Researcher: The target is the co-chaperone DjlA N-terminal domain-containing protein from Fulvivirga: MGLLDIFSSGSEERKSHIKNLISVAMADGHLAEEEWALLTRVAQRLRMSSEEIQNIKNNPADIQFVVPKKYKEKIQQVNDLVALMMVDGDIDQSELELCKKIALKLDLLPRVVNDLVNKAYYRFNDN

The starting antibody Fv, numbered sequentially along each chain, is: VH: EVQLVQSGAEVKKPGSSVKVSCKASGGSFSSSYFSWVRQAPGQGLEWMGGINVYYDIANYAQKFQGRVTITADESTSTAYMELSSLRSEDTAVYYCARSVGVPGEEFGIGISWGQGTLVTVSS VL: NFMLTQPHSVSESPGKTVTISCTRSSGSIGSHNVYWYQQRPGSAPTTVIYRDTERQSGVPDRFSGSIDSSSNSASLTISGLKTEDEADYYCQSKEASTGAKVFGGGTKLTVL

Predicted structure:
Amino acid sequence: MGLLDIFSSGSEERKSHIKNLISVAMADGHLAEEEWALLTRVAQRLRMSSEEIQNIKNNPADIQFVVPKKYKEKIQQVNDLVALMMVDGDIDQSELELCKKIALKLDLLPRVVNDLVNKAYYRFNDN
Amino acid sequence: EVQLVQSGAEVKKPGSSVKVSCKASGGSFSSSYFSWVRQAPGQGLEWMGGINVYYDIANYAQKFQGRVTITADESTSTAYMELSSLRSEDTAVYYCARSVGVPGEEFGIGISWGQGTLVTVSS
Amino acid sequence: NFMLTQPHSVSESPGKTVTISCTRSSGSIGSHNVYWYQQRPGSAPTTVIYRDTERQSGVPDRFSGSIDSSSNSASLTISGLKTEDEADYYCQSKEASTGAKVFGGGTKLTVL
């Protein structure tokens, strides 16, 4: 039994996170090369294969939304989403809106969501 | 304020390579995204690619895929663009431009441009 | 696989107002940020507007950017025209399918 096997419920959490990343990246229907590169690195950190990523991309309806139990893991998921938005040095409005929606579904307070997401777009939410 | 200083003009023969540098000061190099943009004589601006320094992830325009390599060296705060298999139509002024590349980074909001590097490709 | 179409040239008198359009051929103009750059003859570009409407530091408030979803276009408006505003102006946005940055063809502004 390896350390990866200890987290089988975390496996569904990791799939949910990857689906959310793909959804943000594809908010306008397409996945850019640099977004794919960052997604692949996140998946490697999560010990997920390229085949698993592709299966999620092709079959998103099979993946349930999972809220992490730990606050730190919720924050990490939002930071990954924001990193994806920023990877080409330009934040798209459709990605920003979907990222905020996902962060709220992760059971984070609206003020925390604004702080984490709007820092990537505006300084201190005050423009 | 972020300032970008590029390497000097170069004259190259067809089939060779050129590597243009872009040294940044006045901001956080590691938190930057650098674009490379060229302008042929009498023509408009053309994006070639860019690099997110923090993630070390480059992306390229399809036209240049396979011929262009964009890198960054954090120890010298310098971004590089290398274009191989040069042709006469690659004669242009090459610009670097810097924007914010990571979440929460707030200095240098907006986009700064280098002064440009003329690359002339002739036999 | 989209284009940003700008008028080739515009001209107007000092003190007047000019608007330079940037029309996106496919996909929504509002889905991706629009940037505006000024390039005076013989000089490097400088940024005027980033993220649709935000003026770069040091740019006078007579420069403004806007988005019009109904015509699928962005606009750069320059009021109180000065002779130093004579330059080429480029808009730029992003190609959704490739992530490529795409420039408009540029507009030569003449101040007569």
């Amino acid at each position: 039994m390896g350390l990866l096997d200890i987290f089988s419920s975390g496996s569904e959490e990791r799939k949910s996170h990857i689906k959310n990343l793909i959804s943000v990246a594809m908010a306008d229907g397409h996945l850019a090369e640099e977004e794919w590169a960052l997604l692949t690195r996140v998946a490697q950190r999560l010990r997920m294969s390229s085949e698993e990523i592709q299966n999620i991309k092709n079959n998103p309806a099979d993946i349930q939304f999972v809220v992490p139990k730990k606050y730190k893991e919720k924050i990490q998921q939002v930071n990954d989403l924001v990193a994806l938005m920023m990877v080409d040095g330009d934040i798209d409005q459709s990605e920003l809106e979907l990222c905020k929606k996902i962060a709220l579904k992760l059971d984070l307070l609206p003020r925390v969501v604004n702080d984490l997401v709007n820092k990537a777009y505006y300084r201190f939410n005050d423009n | 304020e972020v300032q970008l200083v590029q390497s000097g003009a170069e004259v190259k023969k067809p089939g060779s390579s050129v590597k243009v540098s872009c040294k940044a000061s006045g901001g956080s190099f590691s938190s930057s995204y650098f674009s490379w943009v060229r302008q042929a004589p009498g023509q408009g601006l053309e994006w070639m690619g860019g690099i997110n320094v923090y993630y070390d992830i480059a992306n390229y325009a399809q036209k240049f895929q396979g011929r262009v390599t964009i890198t960054a060296d954090e120890s010298t705060s310098t971004a590089y663009m290398e274009l191989s298999s040069l042709r006469s139509e690659d004669t242009a002024v090459y610009y670097c431009a810097r924007s914010v590349g990571v979440p929460g980074e707030e200095f240098g909001i907006g986009i700064s441009w280098g002064q440009g590097t003329l690359v002339t490709v002739s036999s | 696989n989209f284009m940003l179409t700008q008028p080739h040239s515009v001209s107007e008198s000092p003190g007047k107002t000019v608007t330079i359009s940037c029309t996106r051929s496919s996909g929504s103009i509002g889905s991706h940020n629009v940037y505006w750059y000024q390039q005076r003859p013989g000089s490097a570009p400088t940024t005027v507007i980033y993220r649709d409407t935000e003026r770069q530091s040091g740019v006078p408030d007579r420069f403004s950017g806007s988005i019009d979803s109904s015509s699928n276009s962005a606009s750069l408006t320059i009021s109180g025209l000065k002779t130093e505003d004579e330059a080429d102006y480029y808009c730029q946005s992003k190609e959704a399918s490739t992530g490529a940055k795409v420039f408009g063809g540029g507009t030569k502004l003449t101040v007569l």

Modeller: All structures and binding effects here are computed predictions, not measurements.

Researcher: Is the mutant with heavy p.Tyr33Trp + heavy p.Val102Tyr + light p.Tyr35Leu + light p.Arg51Trp going to bind the target worse?

Modeller: Yes, it is predicted to bind worse, so the starting design stays. Neither has a reliable pose, so contacts cannot explain the difference.

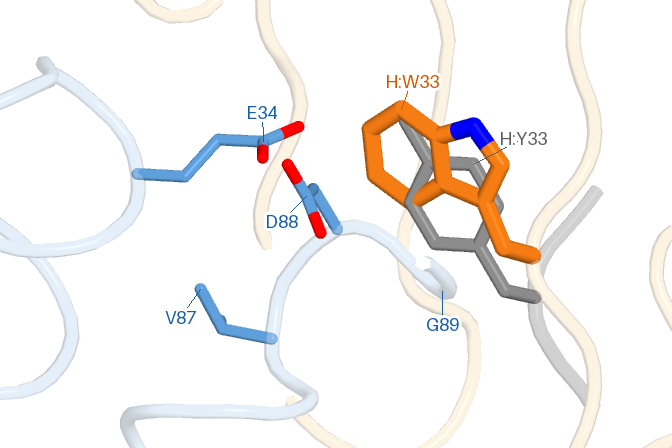
Heavy p.Tyr33Trp, old side chain gray and new orange, with target Glu34, Val87, Asp88 and Gly89 in blue. Only one of the repeated predictions is pictured each time, with dashes for its possible hydrogen bonds; the text goes by what most predictions agree on, which may be fewer bonds.

Researcher: Were the binder to carry heavy p.Ser28Asn, how would it fare?

Modeller: Likely better, and it becomes the best design so far. The model now settles on a pose, but heavy Asn28 in CDR-H1 makes no lasting target contact, leaving the gain unexplained.

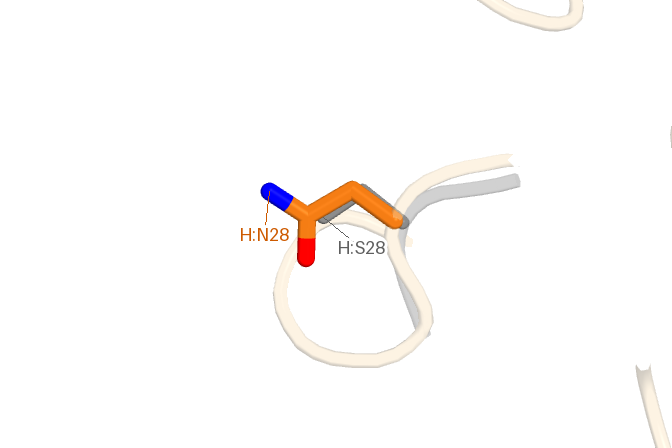
Heavy p.Ser28Asn, with no target residue near enough to draw.

Researcher: Does heavy p.Asn52Ile + heavy p.Glu106Met + light p.Gly30Asn + light p.Lys94His improve affinity?

Modeller: No, predicted affinity drops sharply, and the pose becomes uncertain. In the best design so far, light Lys94 forms salt bridges with target Asp88 and Asp92, while heavy Asn52 hydrogen-bonds to the backbone of target Val87. Histidine is mostly uncharged and isoleucine's side chain cannot hydrogen-bond, so either loss could matter, though neither is tested alone.

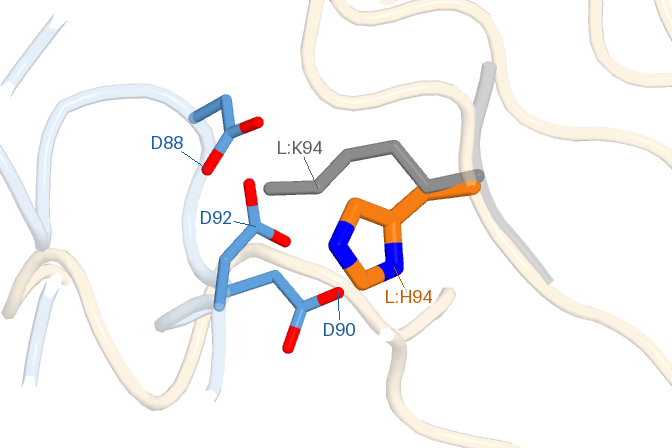
Light p.Lys94His laid onto the earlier pose, with target Asp88, Asp90 and Asp92.

Researcher: Is the heavy p.Val102Asp mutant going to bind worse?

Modeller: Yes, far worse in the prediction, with no settled pose. Heavy Val102 in CDR-H3 only grazes target Met86. A charge may be unwelcome there in this arrangement, but so faint a contact explains little.

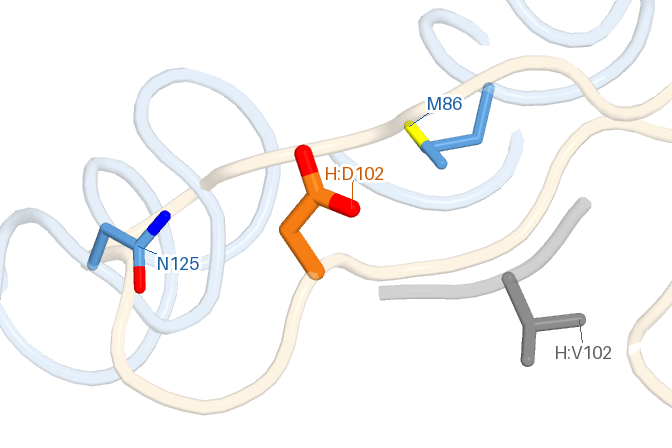
Heavy p.Val102Asp laid onto the earlier pose, with target Met86 and Asn125.

Researcher: How would light p.His32Lys fare against the best design so far?

Modeller: Likely far worse. Light His32 in CDR-L1 rests against target Asp92 and hydrogen-bonds to it, whereas the mutant cannot be placed reliably. The ring's shape and reach may matter more than added positive charge.

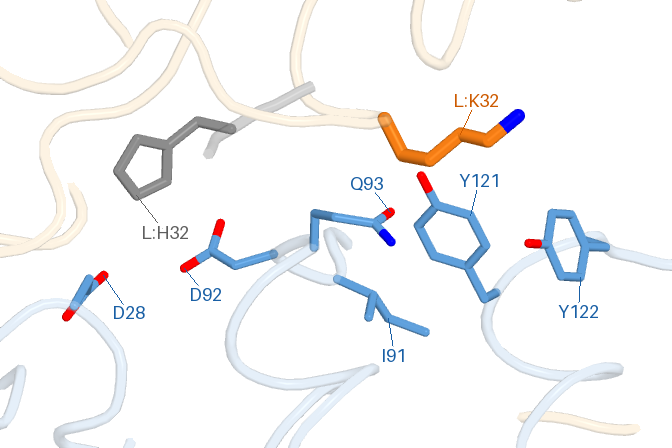
Light p.His32Lys laid onto the earlier pose, with target Asp28, Ile91, Asp92 and Gln93.

Researcher: Can you tell me whether light p.Lys101Val improves affinity?

Modeller: Computed affinity falls steeply. Light Lys101 in CDR-L3 hydrogen-bonds to the backbone of target Asp88, and with valine no dependable pose emerges. A short, nonpolar side chain presumably cannot serve this acidic loop.

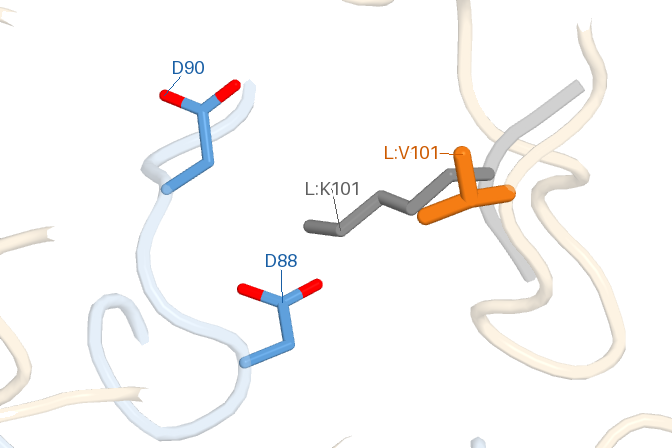
Light p.Lys101Val with target Asp88 and Asp90.

Researcher: Will heavy p.Ile57Leu + heavy p.Asn59Leu + light p.Ala96Lys + light p.Ser97Gly make binding worse?

Modeller: Yes, predicted binding is far worse, and the pose is unresolved. Beforehand, heavy Ile57 nestles against target Glu34, Ala37, Leu38, Arg41 and Val87, and heavy Asn59 meets target Glu34. Light Ala96 and Ser97 touch target Asp28 and His30, respectively. Any of these fits could be disturbed.

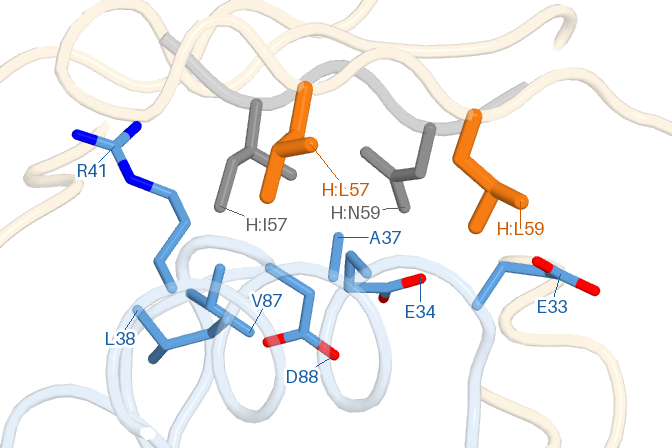
Heavy p.Ile57Leu + heavy p.Asn59Leu with target Glu34, Ala37, Leu38, Arg41 and Val87.

Researcher: Were the binder to carry heavy p.Tyr33Trp + heavy p.Val102Asp + light p.Ser31Gly + light p.Gln56Leu, how would it fare?

Modeller: Likely far better, and all four mutations carry forward. Heavy Tyr33 lies against target Asp88 and Gly89. Tryptophan keeps those contacts, reaches target Met86 and Tyr121, and hydrogen-bonds to the backbone of target Met86 and Val87. The other new residues make no consistent contact, and light position 31 loses its backbone bond to target Gln93.

The pose also shifts, adding hydrogen bonds from heavy Asn28 to target Arg123's backbone and from heavy Asn59 to target Glu34. The larger ring plausibly helps, but both heavy mutations also appear in earlier losing mutants, so context seems to matter.

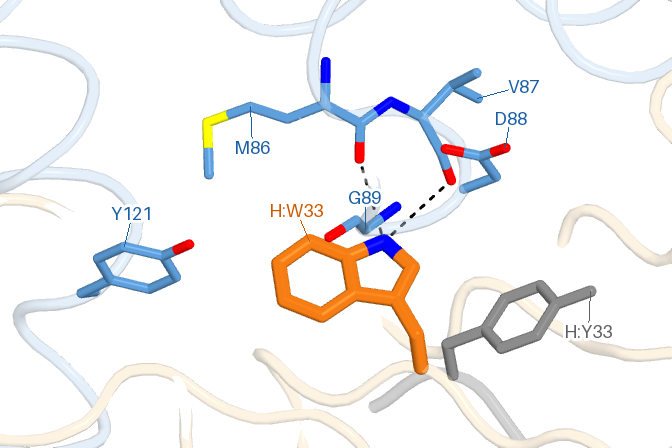
Heavy p.Tyr33Trp with target Met86, Val87, Asp88, Gly89 and Tyr121.

Researcher: Does heavy p.Ile109Leu improve affinity?

Modeller: No, modelled affinity drops greatly, and no clear pose remains. Heavy Ile109 in CDR-H3 merely brushes target Gly89, which does not explain such a loss.

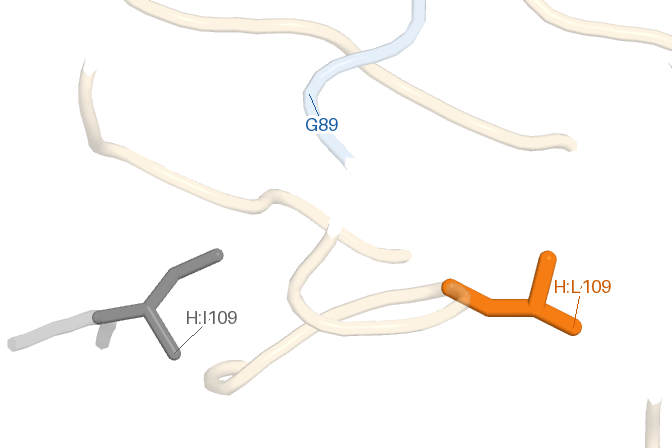
Heavy p.Ile109Leu laid onto the earlier pose, with target Gly89.

Researcher: Is the heavy p.Asp56Gly mutant going to bind worse?

Modeller: Yes, it is expected to bind far worse, with an uncertain pose. The backbone of heavy Asp56 hydrogen-bonds to target Arg41. Glycine could make that bond too, so its flexibility may instead be unsettling CDR-H2.

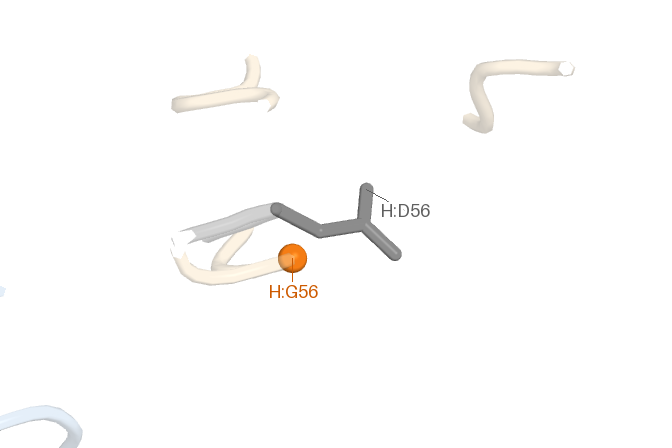
Heavy p.Asp56Gly, with no target residue near enough to draw.

Researcher: How would the binder fare with heavy p.Ser99Ile?

Modeller: Likely better, making this the best design so far. Heavy Ser99 in CDR-H3 has no regular target contact, while isoleucine just reaches target Asp88 and Gly89. It may fill spare space or brace the binder's loop.

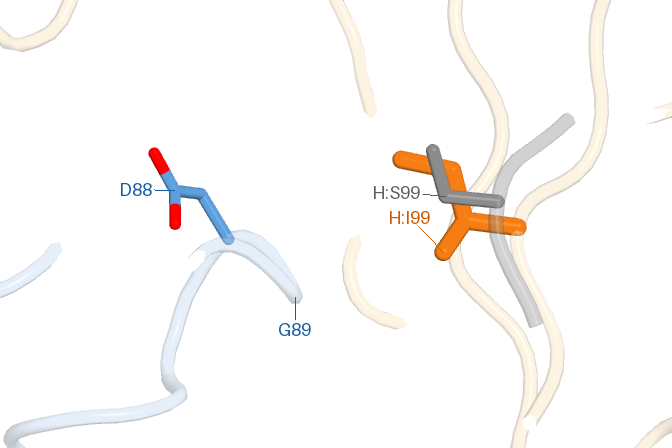
Heavy p.Ser99Ile with target Asp88 and Gly89.

Researcher: Does affinity improve with heavy p.Tyr54Ile + heavy p.Asp102Trp + light p.Ala96His + light p.Ser97Thr?

Modeller: No, it is predicted to fall sharply, without a trustworthy pose. Before the change, heavy Asp102's backbone hydrogen-bonds to target Tyr122, light Ala96 and Ser97 sit by target His30, and heavy Tyr54 has no stable contact. Added bulk might crowd the interface, but no single mutation can be blamed.

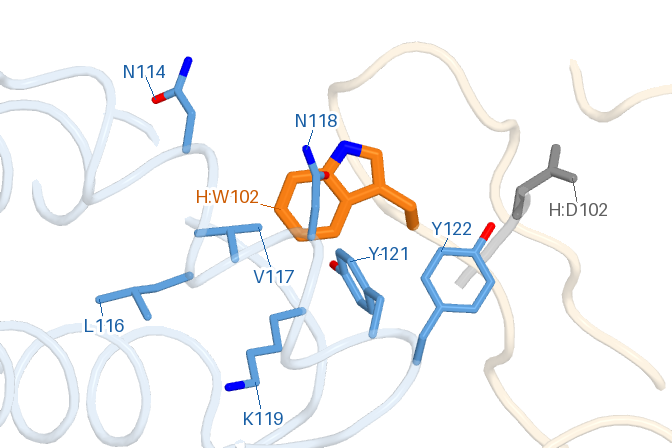
Heavy p.Asp102Trp laid onto the earlier pose, with target Val117, Asn118, Tyr121 and Tyr122.

Researcher: Will the heavy p.Val100Glu mutant bind worse?

Modeller: Yes, far worse by prediction, and its placement is unclear. Heavy Val100 in CDR-H3 skims target Tyr121. A longer, charged side chain may fit poorly beside that ring or distort the loop.

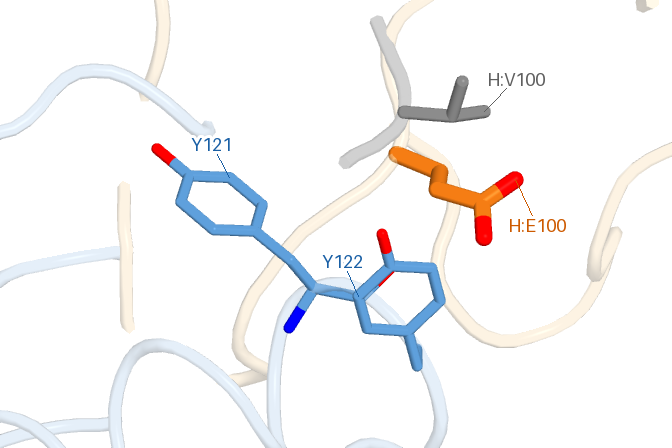
Heavy p.Val100Glu laid onto the earlier pose, with target Tyr121 and Tyr122.

Researcher: Were the binder to carry light p.Asn33Tyr, how would it compare?

Modeller: Likely far worse. Light Asn33 in CDR-L1 hydrogen-bonds to target Asp90 and the backbone of target Ile91. Tyrosine only leans against that isoleucine, and light Lys94 loses a salt bridge to target Asp90. Heavy Asn28 gains contact with target Phe124 and Asn125, apparently too little to replace the polar network.

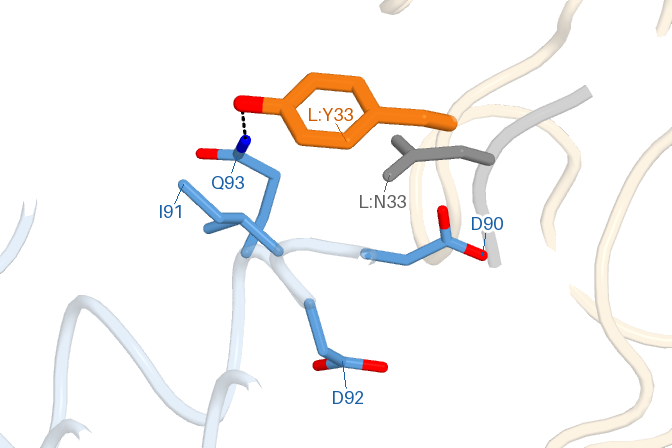
Light p.Asn33Tyr with target Asp90, Ile91, Asp92 and Gln93.

Researcher: Does heavy p.Tyr54Lys + heavy p.Gly104Asp + heavy p.Ile109Leu + heavy p.Gly110Lys improve affinity?

Modeller: Yes, predicted affinity improves, and all four are kept. Heavy Lys54 lies against target Phe124, where tyrosine has no persistent contact. Heavy Leu109, harmful alone earlier, preserves the contact isoleucine now makes with target Tyr121, while heavy Asp104 and Lys110 find no steady partner. Light Arg51 gains a salt bridge to target Asp90 as light Lys94 loses its own, and light His32 loses its bond to target Asp92. The credit belongs to the set.

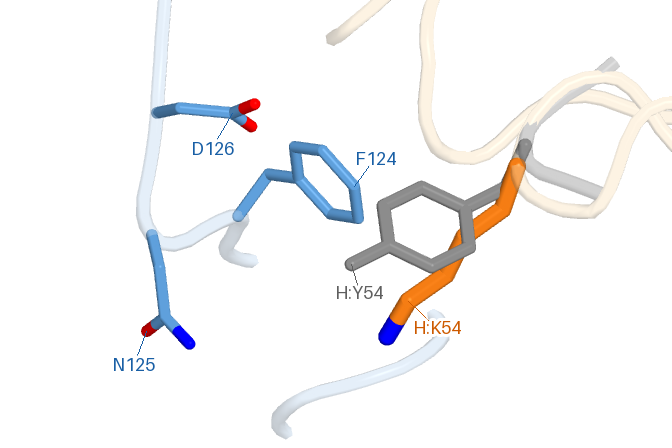
Heavy p.Tyr54Lys with target Phe124, Asn125 and Asp126.

Researcher: Is heavy p.Ser31Leu + heavy p.Asn52Phe + heavy p.Gly101Trp + heavy p.Asp102Trp going to weaken binding?

Modeller: Yes, computed binding is far worse. Hydrogen bonds from heavy Ser31, Asn52 and Asp102 to target Ala120, Val87 and Tyr122, respectively, give way to nonpolar contacts. The new tryptophans reach target Met86, Ile91, Val117 and Tyr121, but the pose moves and heavy Trp33 loses its hold on target Met86 and Tyr121. The extra bulk seems to displace better interactions.

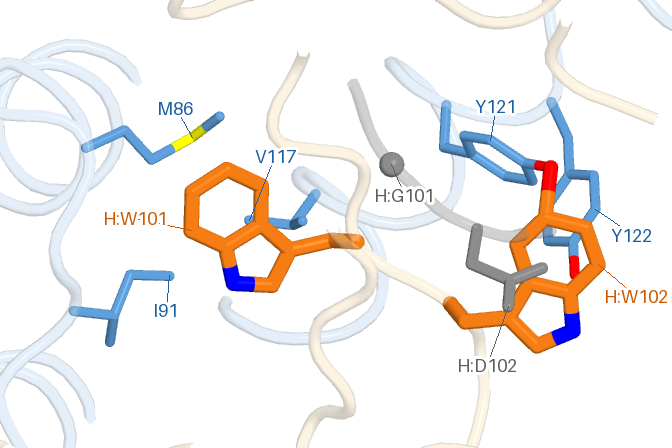
Heavy p.Gly101Trp + heavy p.Asp102Trp with target Met86, Ile91, Val117, Tyr121 and Tyr122.

Researcher: How would heavy p.Asn28Ser + heavy p.Trp33Tyr + heavy p.Asp56Gly + heavy p.Glu106Pro fare?

Modeller: Likely far worse. Heavy Tyr33 retains only target Asp88 and Gly89, without tryptophan's backbone bonds. Heavy positions 56 and 106 lose hydrogen bonds to target Arg41 and Asn114, respectively, while heavy position 28 stays marginal. This fits an important role for tryptophan without isolating it, since the glycine mutation is damaging alone.

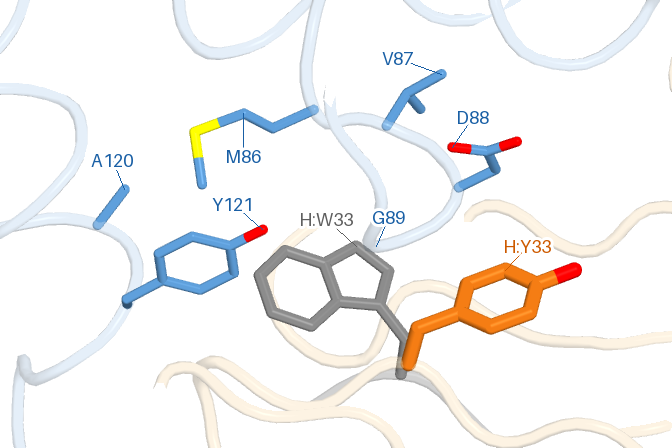
Heavy p.Trp33Tyr with target Met86, Val87, Asp88, Gly89 and Tyr121.

Researcher: Which design is best overall?

Modeller: It carries heavy p.Ser28Asn + p.Tyr33Trp + p.Tyr54Lys + p.Ser99Ile + p.Val102Asp + p.Gly104Asp + p.Ile109Leu + p.Gly110Lys, and light p.Ser31Gly + p.Gln56Leu. It is predicted to bind far better than the start, with a confidently modelled interface.

Its sequence is: VH: EVQLVQSGAEVKKPGSSVKVSCKASGGNFSSSWFSWVRQAPGQGLEWMGGINVKYDIANYAQKFQGRVTITADESTSTAYMELSSLRSEDTAVYYCARIVGDPDEEFGLKISWGQGTLVTVSS VL: NFMLTQPHSVSESPGKTVTISCTRSSGSIGGHNVYWYQQRPGSAPTTVIYRDTERLSGVPDRFSGSIDSSSNSASLTISGLKTEDEADYYCQSKEASTGAKVFGGGTKLTVL

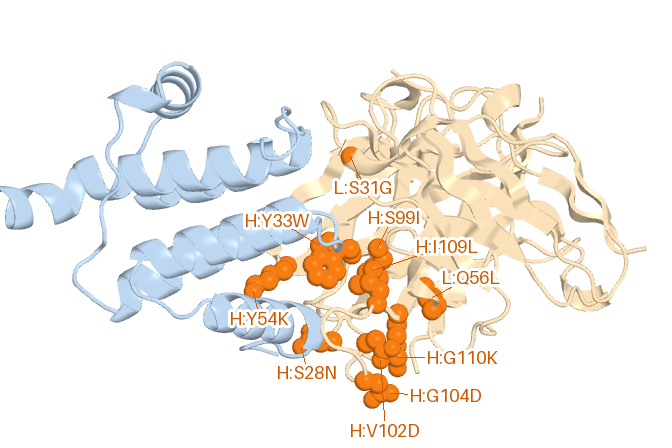
The final complex, target pale blue and binder pale orange, with side chains that differ from the start as orange spheres.

Researcher: What does this target want from a binder?

Modeller: The predictions favor a grip on the target stretch from Met86 to Asp92. Heavy Trp33 supplies a broad ring and, with heavy Asn52, hydrogen bonds to its backbone. Its acids suit positive and polar partners: light Lys94 and Lys101 for target Asp88, and light Arg51, Asn33 and Tyr35 for target Asp90.

Around that center, they favor hydrophobic side chains against the helices: heavy Tyr55 and Ile57 by target Leu38, heavy Phe107 by target Leu96 and Val117, and heavy Leu109 by target Tyr121. Single mutations also support heavy Asn28, Asp56, Ile99 and Val100, and light His32, which ends up bonded to target Asp28.

They disfavor removing the light-chain lysines at the interface, trading small hydrogen-bonding residues for bulky ones, crowding CDR-H3 with tryptophans, and putting glycine at heavy position 56. Heavy Asp102 and Leu109 lose alone yet belong to winning combinations, so each needs judging in the design that carries it.